# Editing a minibinder against an eL8/eL30/eS12/Gadd45 domain protein

The starting design was a 65-residue helical minibinder set against a ribosomal protein eL8/eL30/eS12/Gadd45 domain-containing protein from a Gemmatimonadota bacterium, whose sequence here may be a single domain.

Target sequence: MENASGRARVLEMLGLAQRAGAVERGVDAARRAVREGRARLVLIAEDASAAQLKKITGLLEHRSVPCRVVGARDALGAAVGGPVLSAVAVTRREFAEPMLRHLQDGEGGRPEASGGR

Starting design: MSEEEERERERSSRLIDRLVQLMDRLERILKENPDLSSESRERIREMYRRLIFLIIEIIMRRRRR

The binder's first helix lay along the target helix spanning Ala50 to Glu61. Its second reached across the target strands around Ile44 and Val69 and the adjoining loops. All structures and outcomes below are a structural model's predictions, unverified by experiment. Each design was made from, and compared with, the running best, and every edit refers to the binder.

## Design 1: p.Tyr48Ile, p.Arg63Tyr

Tyr48 hydrogen-bonded to the backbone of target Ala48 and Ala50, and binder Arg63 to that of target Leu60 and Arg63 through Val65. Replacing both made predicted affinity far lower. The model could not place the binder reliably, perhaps because backbone bonds were disturbed at both ends of the site.

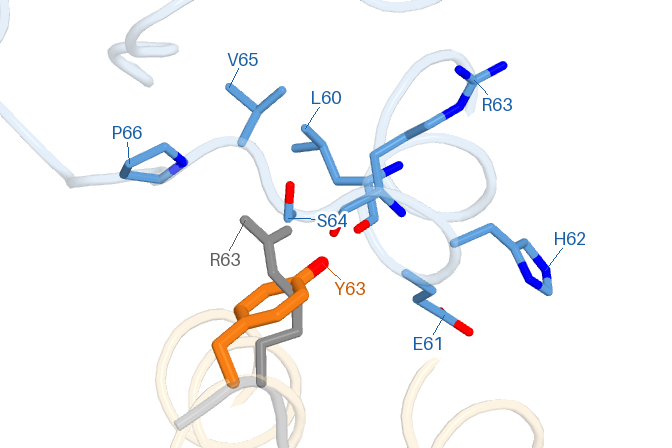
Edit p.Arg63Tyr, laid onto the earlier pose beside target Leu60 through Pro66, with the old side chain gray, the new one orange and target residues blue. These views use one predicted model apiece and draw its polar contacts as dashes; a bond that most other predictions lack is treated as absent in the text.

## Design 2: p.Val20Glu

Val20 rested against target Lys54. With glutamate there, predicted affinity decreased sharply. No dependable pose emerged, so contacts cannot explain why a seemingly complementary charge fared poorly in this background.

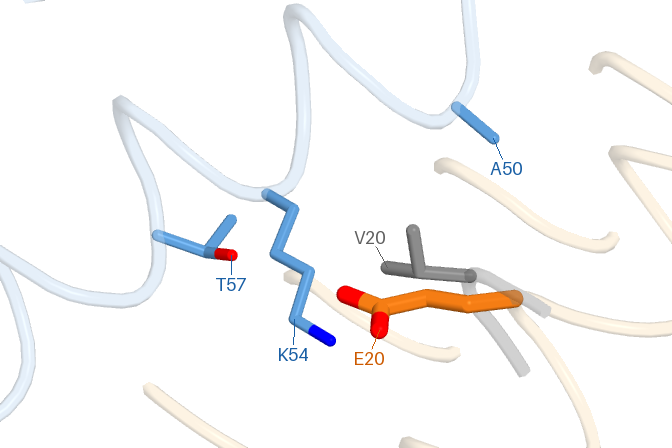
Edit p.Val20Glu with target Ala50, Lys54 and Thr57.

## Design 3: p.Ile16Met, p.Met23Leu, p.Ile52Ala, p.Arg64Gln

Ile16 touched target Glu61, Met23 met Ala50 and Leu53, Ile52 covered Glu46 through Ala48 and Val69, and Arg64 grazed Arg110. The set was predicted to weaken binding greatly. The pose became uncertain; alanine may have left a hollow at position 52, but no edit was isolated.

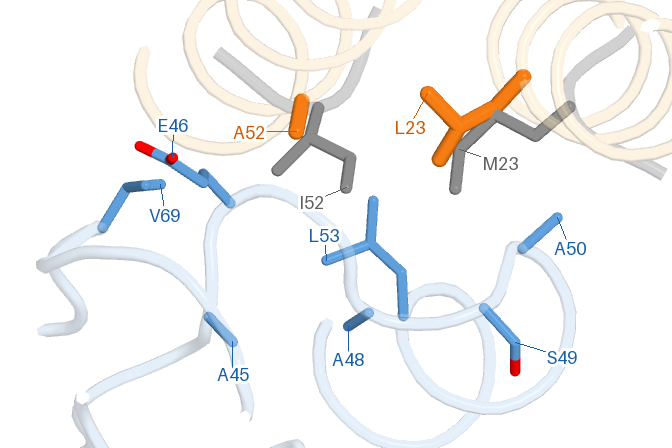
Edits p.Ile52Ala and p.Met23Leu with target Glu46, Ala50, Leu53 and Val69.

## Design 4: p.Ile52Val, p.Arg63Gln

Ile52 lay over target Glu46 through Ala48 and Val69, while binder Arg63 bonded to the backbone around target Ser64. Predicted affinity increased, and both edits entered the running best.

Val52 retained contact with target Glu46, and Gln63 hydrogen-bonded to the backbone of target Arg63 and Val65. Binder Ile56 gained target Ile44 and Arg68. Smaller side chains may have let the helix settle differently, and glutamine removed a positive charge near target Arg63, though neither edit can take sole credit.

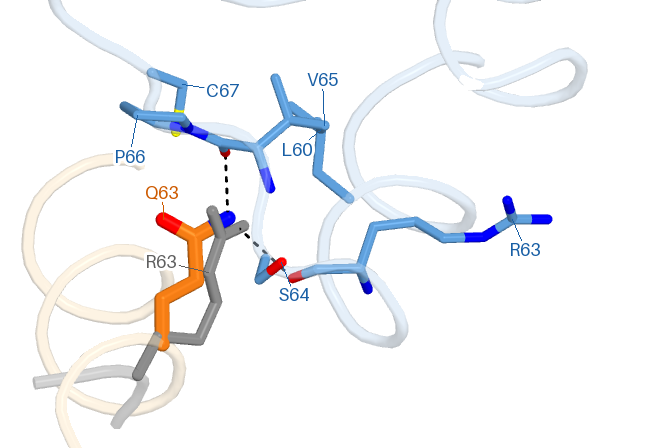
Edit p.Arg63Gln with target Arg63, Ser64 and Val65.

## Design 5: p.Arg25Lys, p.Phe53Arg

Arg25 had no lasting target contact, whereas Phe53 lay against target Arg7 and Val69. Predicted affinity was essentially unchanged, and neither edit was kept. Lys25 stayed clear of the target. Arg53 still met Val69 and formed a salt bridge with target Glu46, a gain possibly cancelled by repulsion from Arg7.

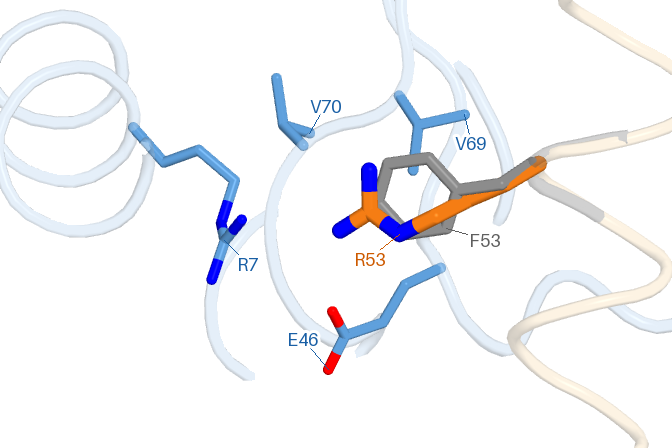
Edit p.Phe53Arg with target Arg7, Glu46 and Val69.

## Design 6: p.Ile16Arg, p.Arg49Val, p.Ile56Val, p.Gln63Tyr

Ile16 contacted target Glu61, Arg49 contacted Glu46, Ile56 spanned Ile44 and Cys67 through Val69, and Gln63 bonded to loop backbone. Together the edits left predicted affinity much lower.

Arg16 formed a salt bridge with target Glu61, but binder Arg62 lost its own. Val49 touched target Met1 and Glu46, Val56 lost Ile44 and Arg68, and Tyr63 only leaned on Ser64. The missing backbone bonds are one plausible cause.

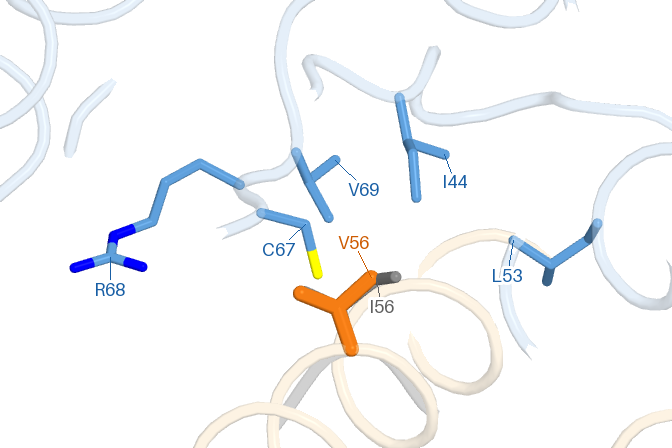
Edit p.Ile56Val with target Ile44, Cys67, Arg68 and Val69.

## Design 7: p.Glu27Asp

Glu27 hydrogen-bonded to the backbone of target Ala50. Shortening it was predicted to weaken binding. Asp27 made no steady contact, and binder Ile56 lost some packing. With one methylene less, the carboxylate probably reached the start of the target helix less easily.

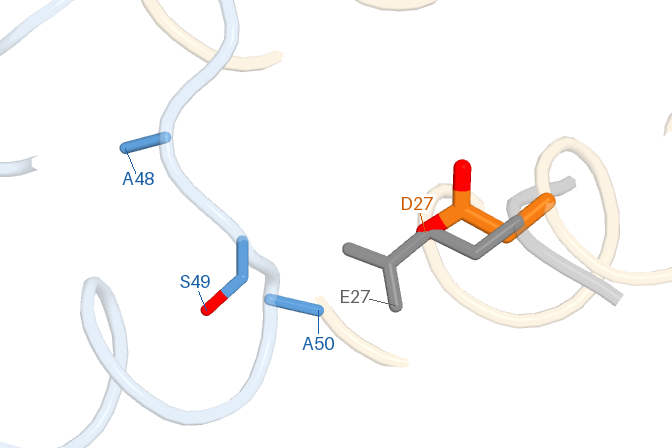
Edit p.Glu27Asp with target Ala48, Ser49 and Ala50.

## Design 8: p.Glu27Asp, p.Met60Phe

Glu27 held the backbone of target Ala50, and Met60 lay on Cys67 and Arg68. Predicted affinity was lower for the pair. Asp27 again lost contact, while Phe60 touched only Arg68. Aspartate alone had produced a decrease, so phenylalanine's part is unclear.

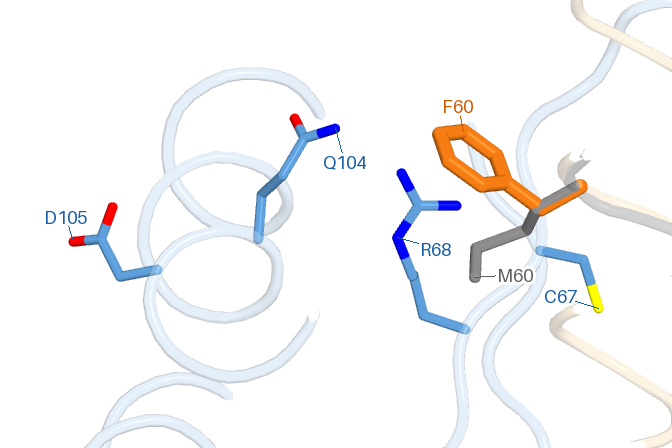
Edit p.Met60Phe with target Cys67 and Arg68.

## Design 9: p.Phe53Tyr

Phe53 sat against target Arg7 and Val69. Adding a hydroxyl left predicted affinity about level, and phenylalanine stayed. Tyr53 kept the Val69 contact and hydrogen-bonded to Arg7, a bond that may merely have replaced one with water.

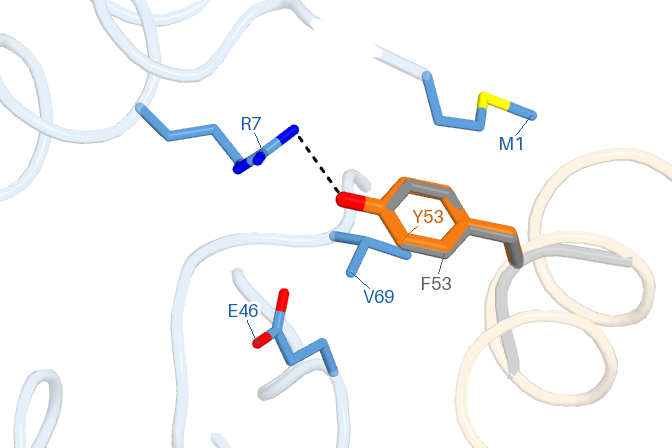
Edit p.Phe53Tyr with target Arg7, Glu46 and Val69.

## Design 10: p.Ser13Thr, p.Ile16Glu, p.Asp17Asn, p.Arg49Tyr

Ser13 hydrogen-bonded to target Glu61, which Ile16 also touched; Asp17 brushed Lys54, and Arg49 met Glu46. Predicted affinity decreased steeply. The model found no convincing arrangement. Placing an acid near Glu61 and removing a base near Glu46 could both have spoiled the charge match.

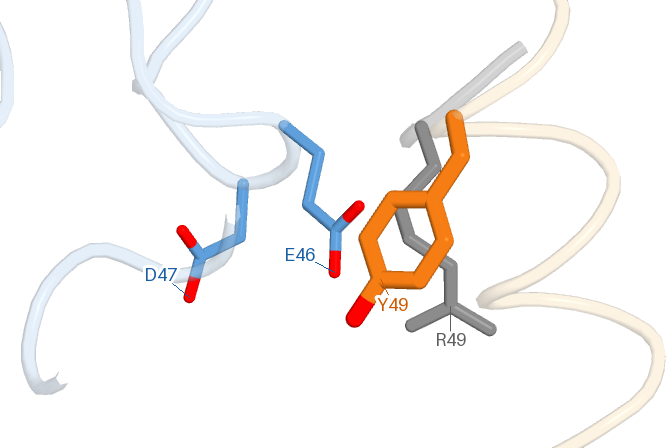
Edit p.Arg49Tyr with target Glu46 and Asp47.

## Design 11: p.Tyr48His

Tyr48 lay on target Asp47 and Ala48 and bonded to the backbone of Ala48 and Ala50. Histidine was predicted to strengthen binding, and this design became the running best.

His48 only skimmed target Ala48 through Ala50, while binder Glu27 gained contact with Ser49 and several contacts elsewhere disappeared. The contacts do not readily explain the gain, although a smaller ring may have crowded the loop less.

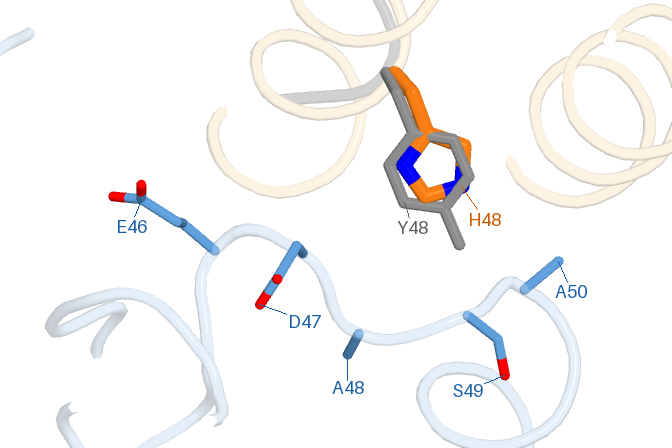
Edit p.Tyr48His with target Asp47, Ala48, Ser49 and Ala50.

## Design 12: p.Val20Glu, p.Asp24Ala, p.Ile59Leu, p.Met60Thr

Val20 touched target Ala50 and Lys54, Asp24 grazed Ala50, Ile59 met Thr57, and Met60 lay against Arg68 and Asp105. Predicted affinity was higher, so all four edits passed into the running best.

Glu20 formed a salt bridge with target Lys54 and a hydrogen bond to Thr57, while Ala24 remained marginal. Leu59 added target Leu60, and Thr60 hydrogen-bonded to Arg68 and the backbone of Cys67.

The same p.Val20Glu had lowered predicted affinity in design 2, so context mattered. Removing Asp24, one helical turn away, may have relieved repulsion between the acids, but the accompanying and earlier edits could also be responsible.

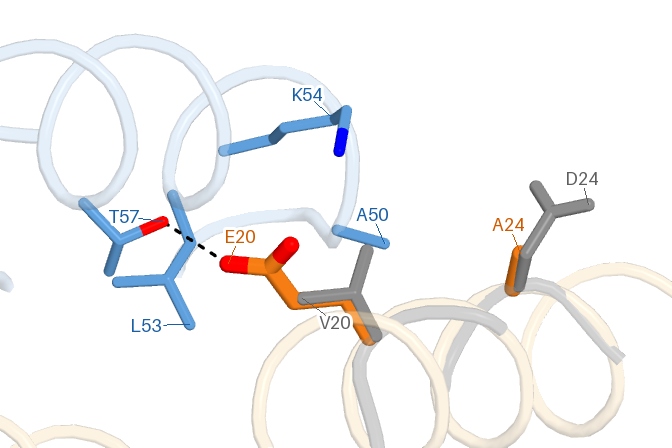
Edits p.Val20Glu and p.Asp24Ala with target Ala50, Lys54 and Thr57.

## Design 13: p.Ile56Leu, p.Leu59Tyr

Ile56 covered target Cys67 through Val69, and Leu59 contacted Thr57 and Leu60. These edits were predicted to weaken binding. Leu56 added target Ile44, and Tyr59 bonded to the backbone of Leu60 and Val65, but binder Thr60 lost its bond to Cys67. The bulky ring may have pushed the helix away from the strand edge.

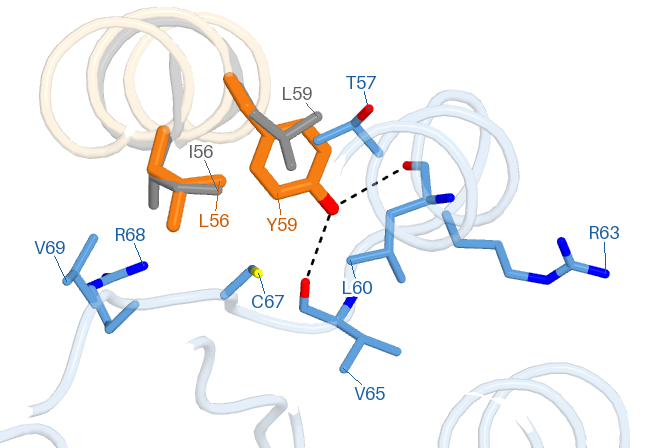
Edits p.Ile56Leu and p.Leu59Tyr with target Leu60, Val65, Cys67 and Val69.

## Design 14: p.Asp17Lys, p.Glu27Asp, p.Val52Phe, p.Arg62Ile

Asp17 formed a salt bridge with target Lys54, Glu27 bonded to Ala50, Val52 touched Glu46 and Val69, and Arg62 met Glu61. Predicted affinity decreased.

Phe52 spread onto target Ile44, Ala45, Ala48 and Leu53, and Asp27 kept the backbone bond this time. However, Lys17 and Ile62 only brushed target Glu61, and neither position 17 nor Glu20 retained its salt bridge to Lys54. That loss may have outweighed the extra packing.

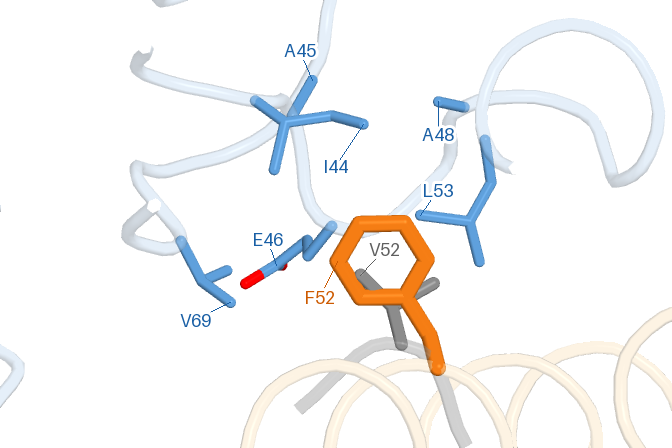
Edit p.Val52Phe with target Ile44, Glu46, Leu53 and Val69.

## Design 15: p.Ser13Asn

Ser13 hydrogen-bonded to target Glu61. Asparagine made little difference to predicted affinity and was not adopted. It touched Glu61 without the bond, suggesting that the bond contributed little.

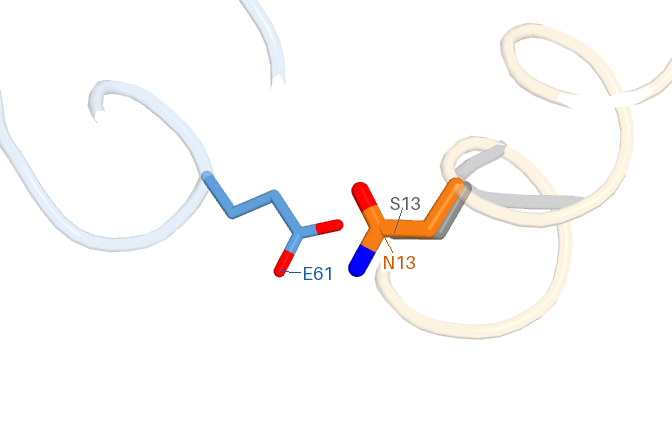
Edit p.Ser13Asn with target Glu61.

## Design 16: p.Ile56Val

Ile56 rested on target Cys67, Arg68 and Val69. Predicted affinity held steady, and the running best stood. Val56 kept the same partners, so the extra methyl group was apparently dispensable in this background.

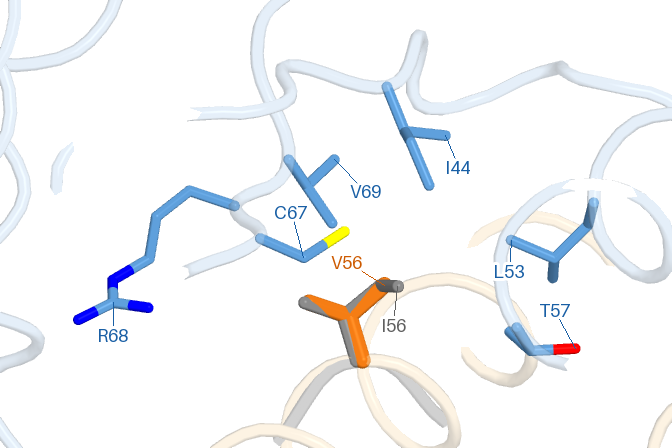
Edit p.Ile56Val with target Cys67, Arg68 and Val69.

## Design 17: p.Asp17Gly, p.Ala24Met, p.Glu27Met, p.Arg49Tyr

Asp17 paired with target Lys54, Ala24 grazed Ala50, Glu27 bonded to Ala50's backbone, and Arg49 touched Glu46. The combination was predicted to weaken binding severely.

Gly17 and Met27 lost steady contact, while Met24 met target Ala50 and Tyr49 shifted to Asp47. The new packing probably could not replace the lost polar anchors, and glycine may have destabilized the helix.

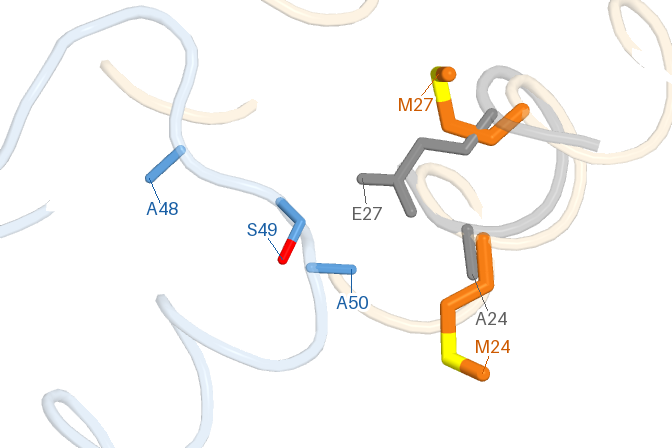
Edits p.Glu27Met and p.Ala24Met with target Ala48, Ser49 and Ala50.

## Design 18: p.Glu27Arg, p.Arg49Gln, p.Thr60Leu, p.Arg62Lys

Glu27 and Thr60 bonded to the backbone of target Ala50 and Cys67, respectively; Arg49 contacted Glu46, and Arg62 contacted Glu61. Predicted affinity was far lower. The binder's placement was unresolved, but arginine is ill suited to accepting a backbone hydrogen bond and leucine has no hydroxyl, so both anchors were probably lost.

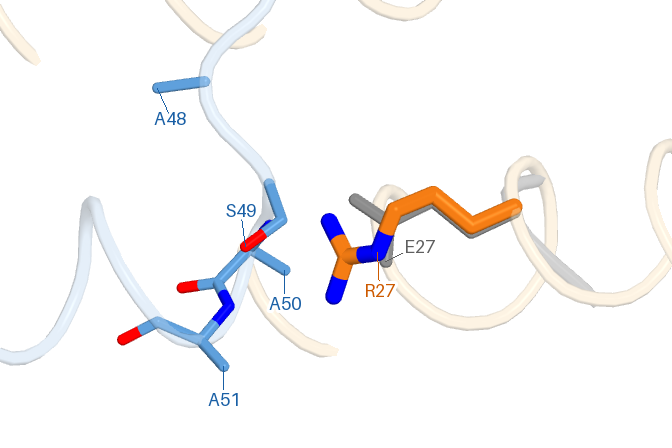
Edit p.Glu27Arg, laid onto the earlier pose, with target Ala48 through Ala51.

## Design 19: p.Arg50Glu, p.Ile56Val

Arg50 had no regular target partner, and Ile56 lay over target Cys67 through Val69. Predicted affinity stayed about the same, and neither edit was retained. Val56 preserved those contacts, while Glu50 touched target Met1, apparently to little effect.

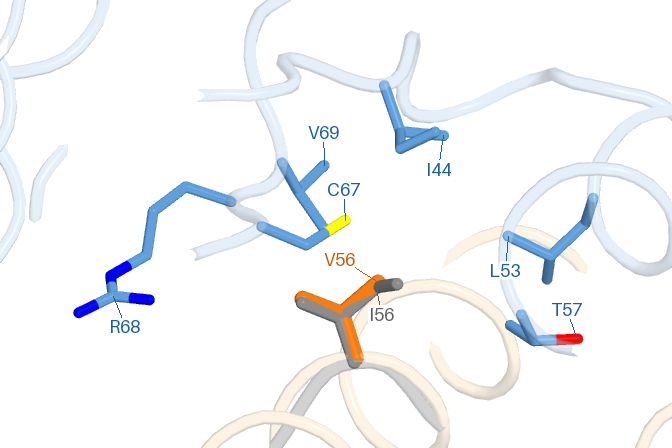
Edit p.Ile56Val with target Ile44, Cys67, Arg68 and Val69.

## The overall best design

Design 12 was the best overall, with a confidently modelled interface and far higher predicted affinity than the start. It carried p.Val20Glu, p.Asp24Ala, p.Tyr48His, p.Ile52Val, p.Ile59Leu, p.Met60Thr and p.Arg63Gln.

Final design: MSEEEERERERSSRLIDRLEQLMARLERILKENPDLSSESRERIREMHRRLVFLIIEILTRRQRR

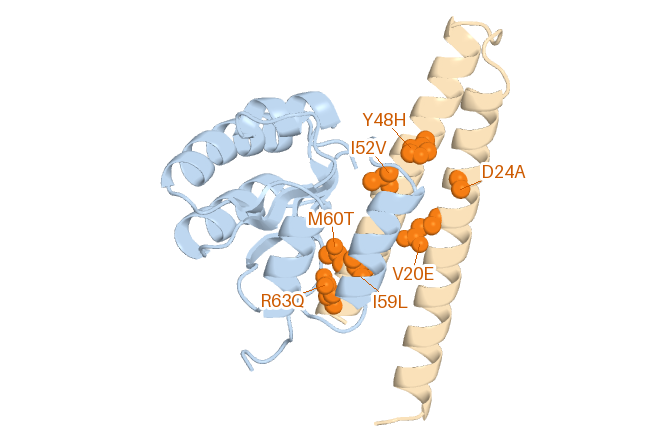
The whole final complex, with the target pale blue, the binder pale orange and side chains that differ from the start as orange spheres.

## What this target wants from a binder

The predictions favor a modestly sized hydrophobic center: binder Val52, isoleucine or valine at 56, and Leu59 over target Val69, Cys67 and Leu60, with Met23 against target Ala50 and Leu53. At binder position 48, histidine did better than tyrosine.

Around that center they favor polar side chains that reach exposed target backbone: glutamate at 27 for Ala50, threonine at 60 for Cys67, and glutamine at 63 for the Arg63 to Val65 loop. Binder Asp17 and Glu20 suited target Lys54, although Glu20 succeeded only in a background that included Ala24. Positions 13 and 53 tolerated the substitutions tried singly or nearly so.

The predictions argue against shortening Glu27. More tentatively, since these changes came in groups, they discourage removing the acid at 17 or 27, replacing Arg49, and putting large aromatic rings at 52, 59 or 63. Extra contacts did not reliably raise predicted affinity, especially when existing polar bonds were lost along the way.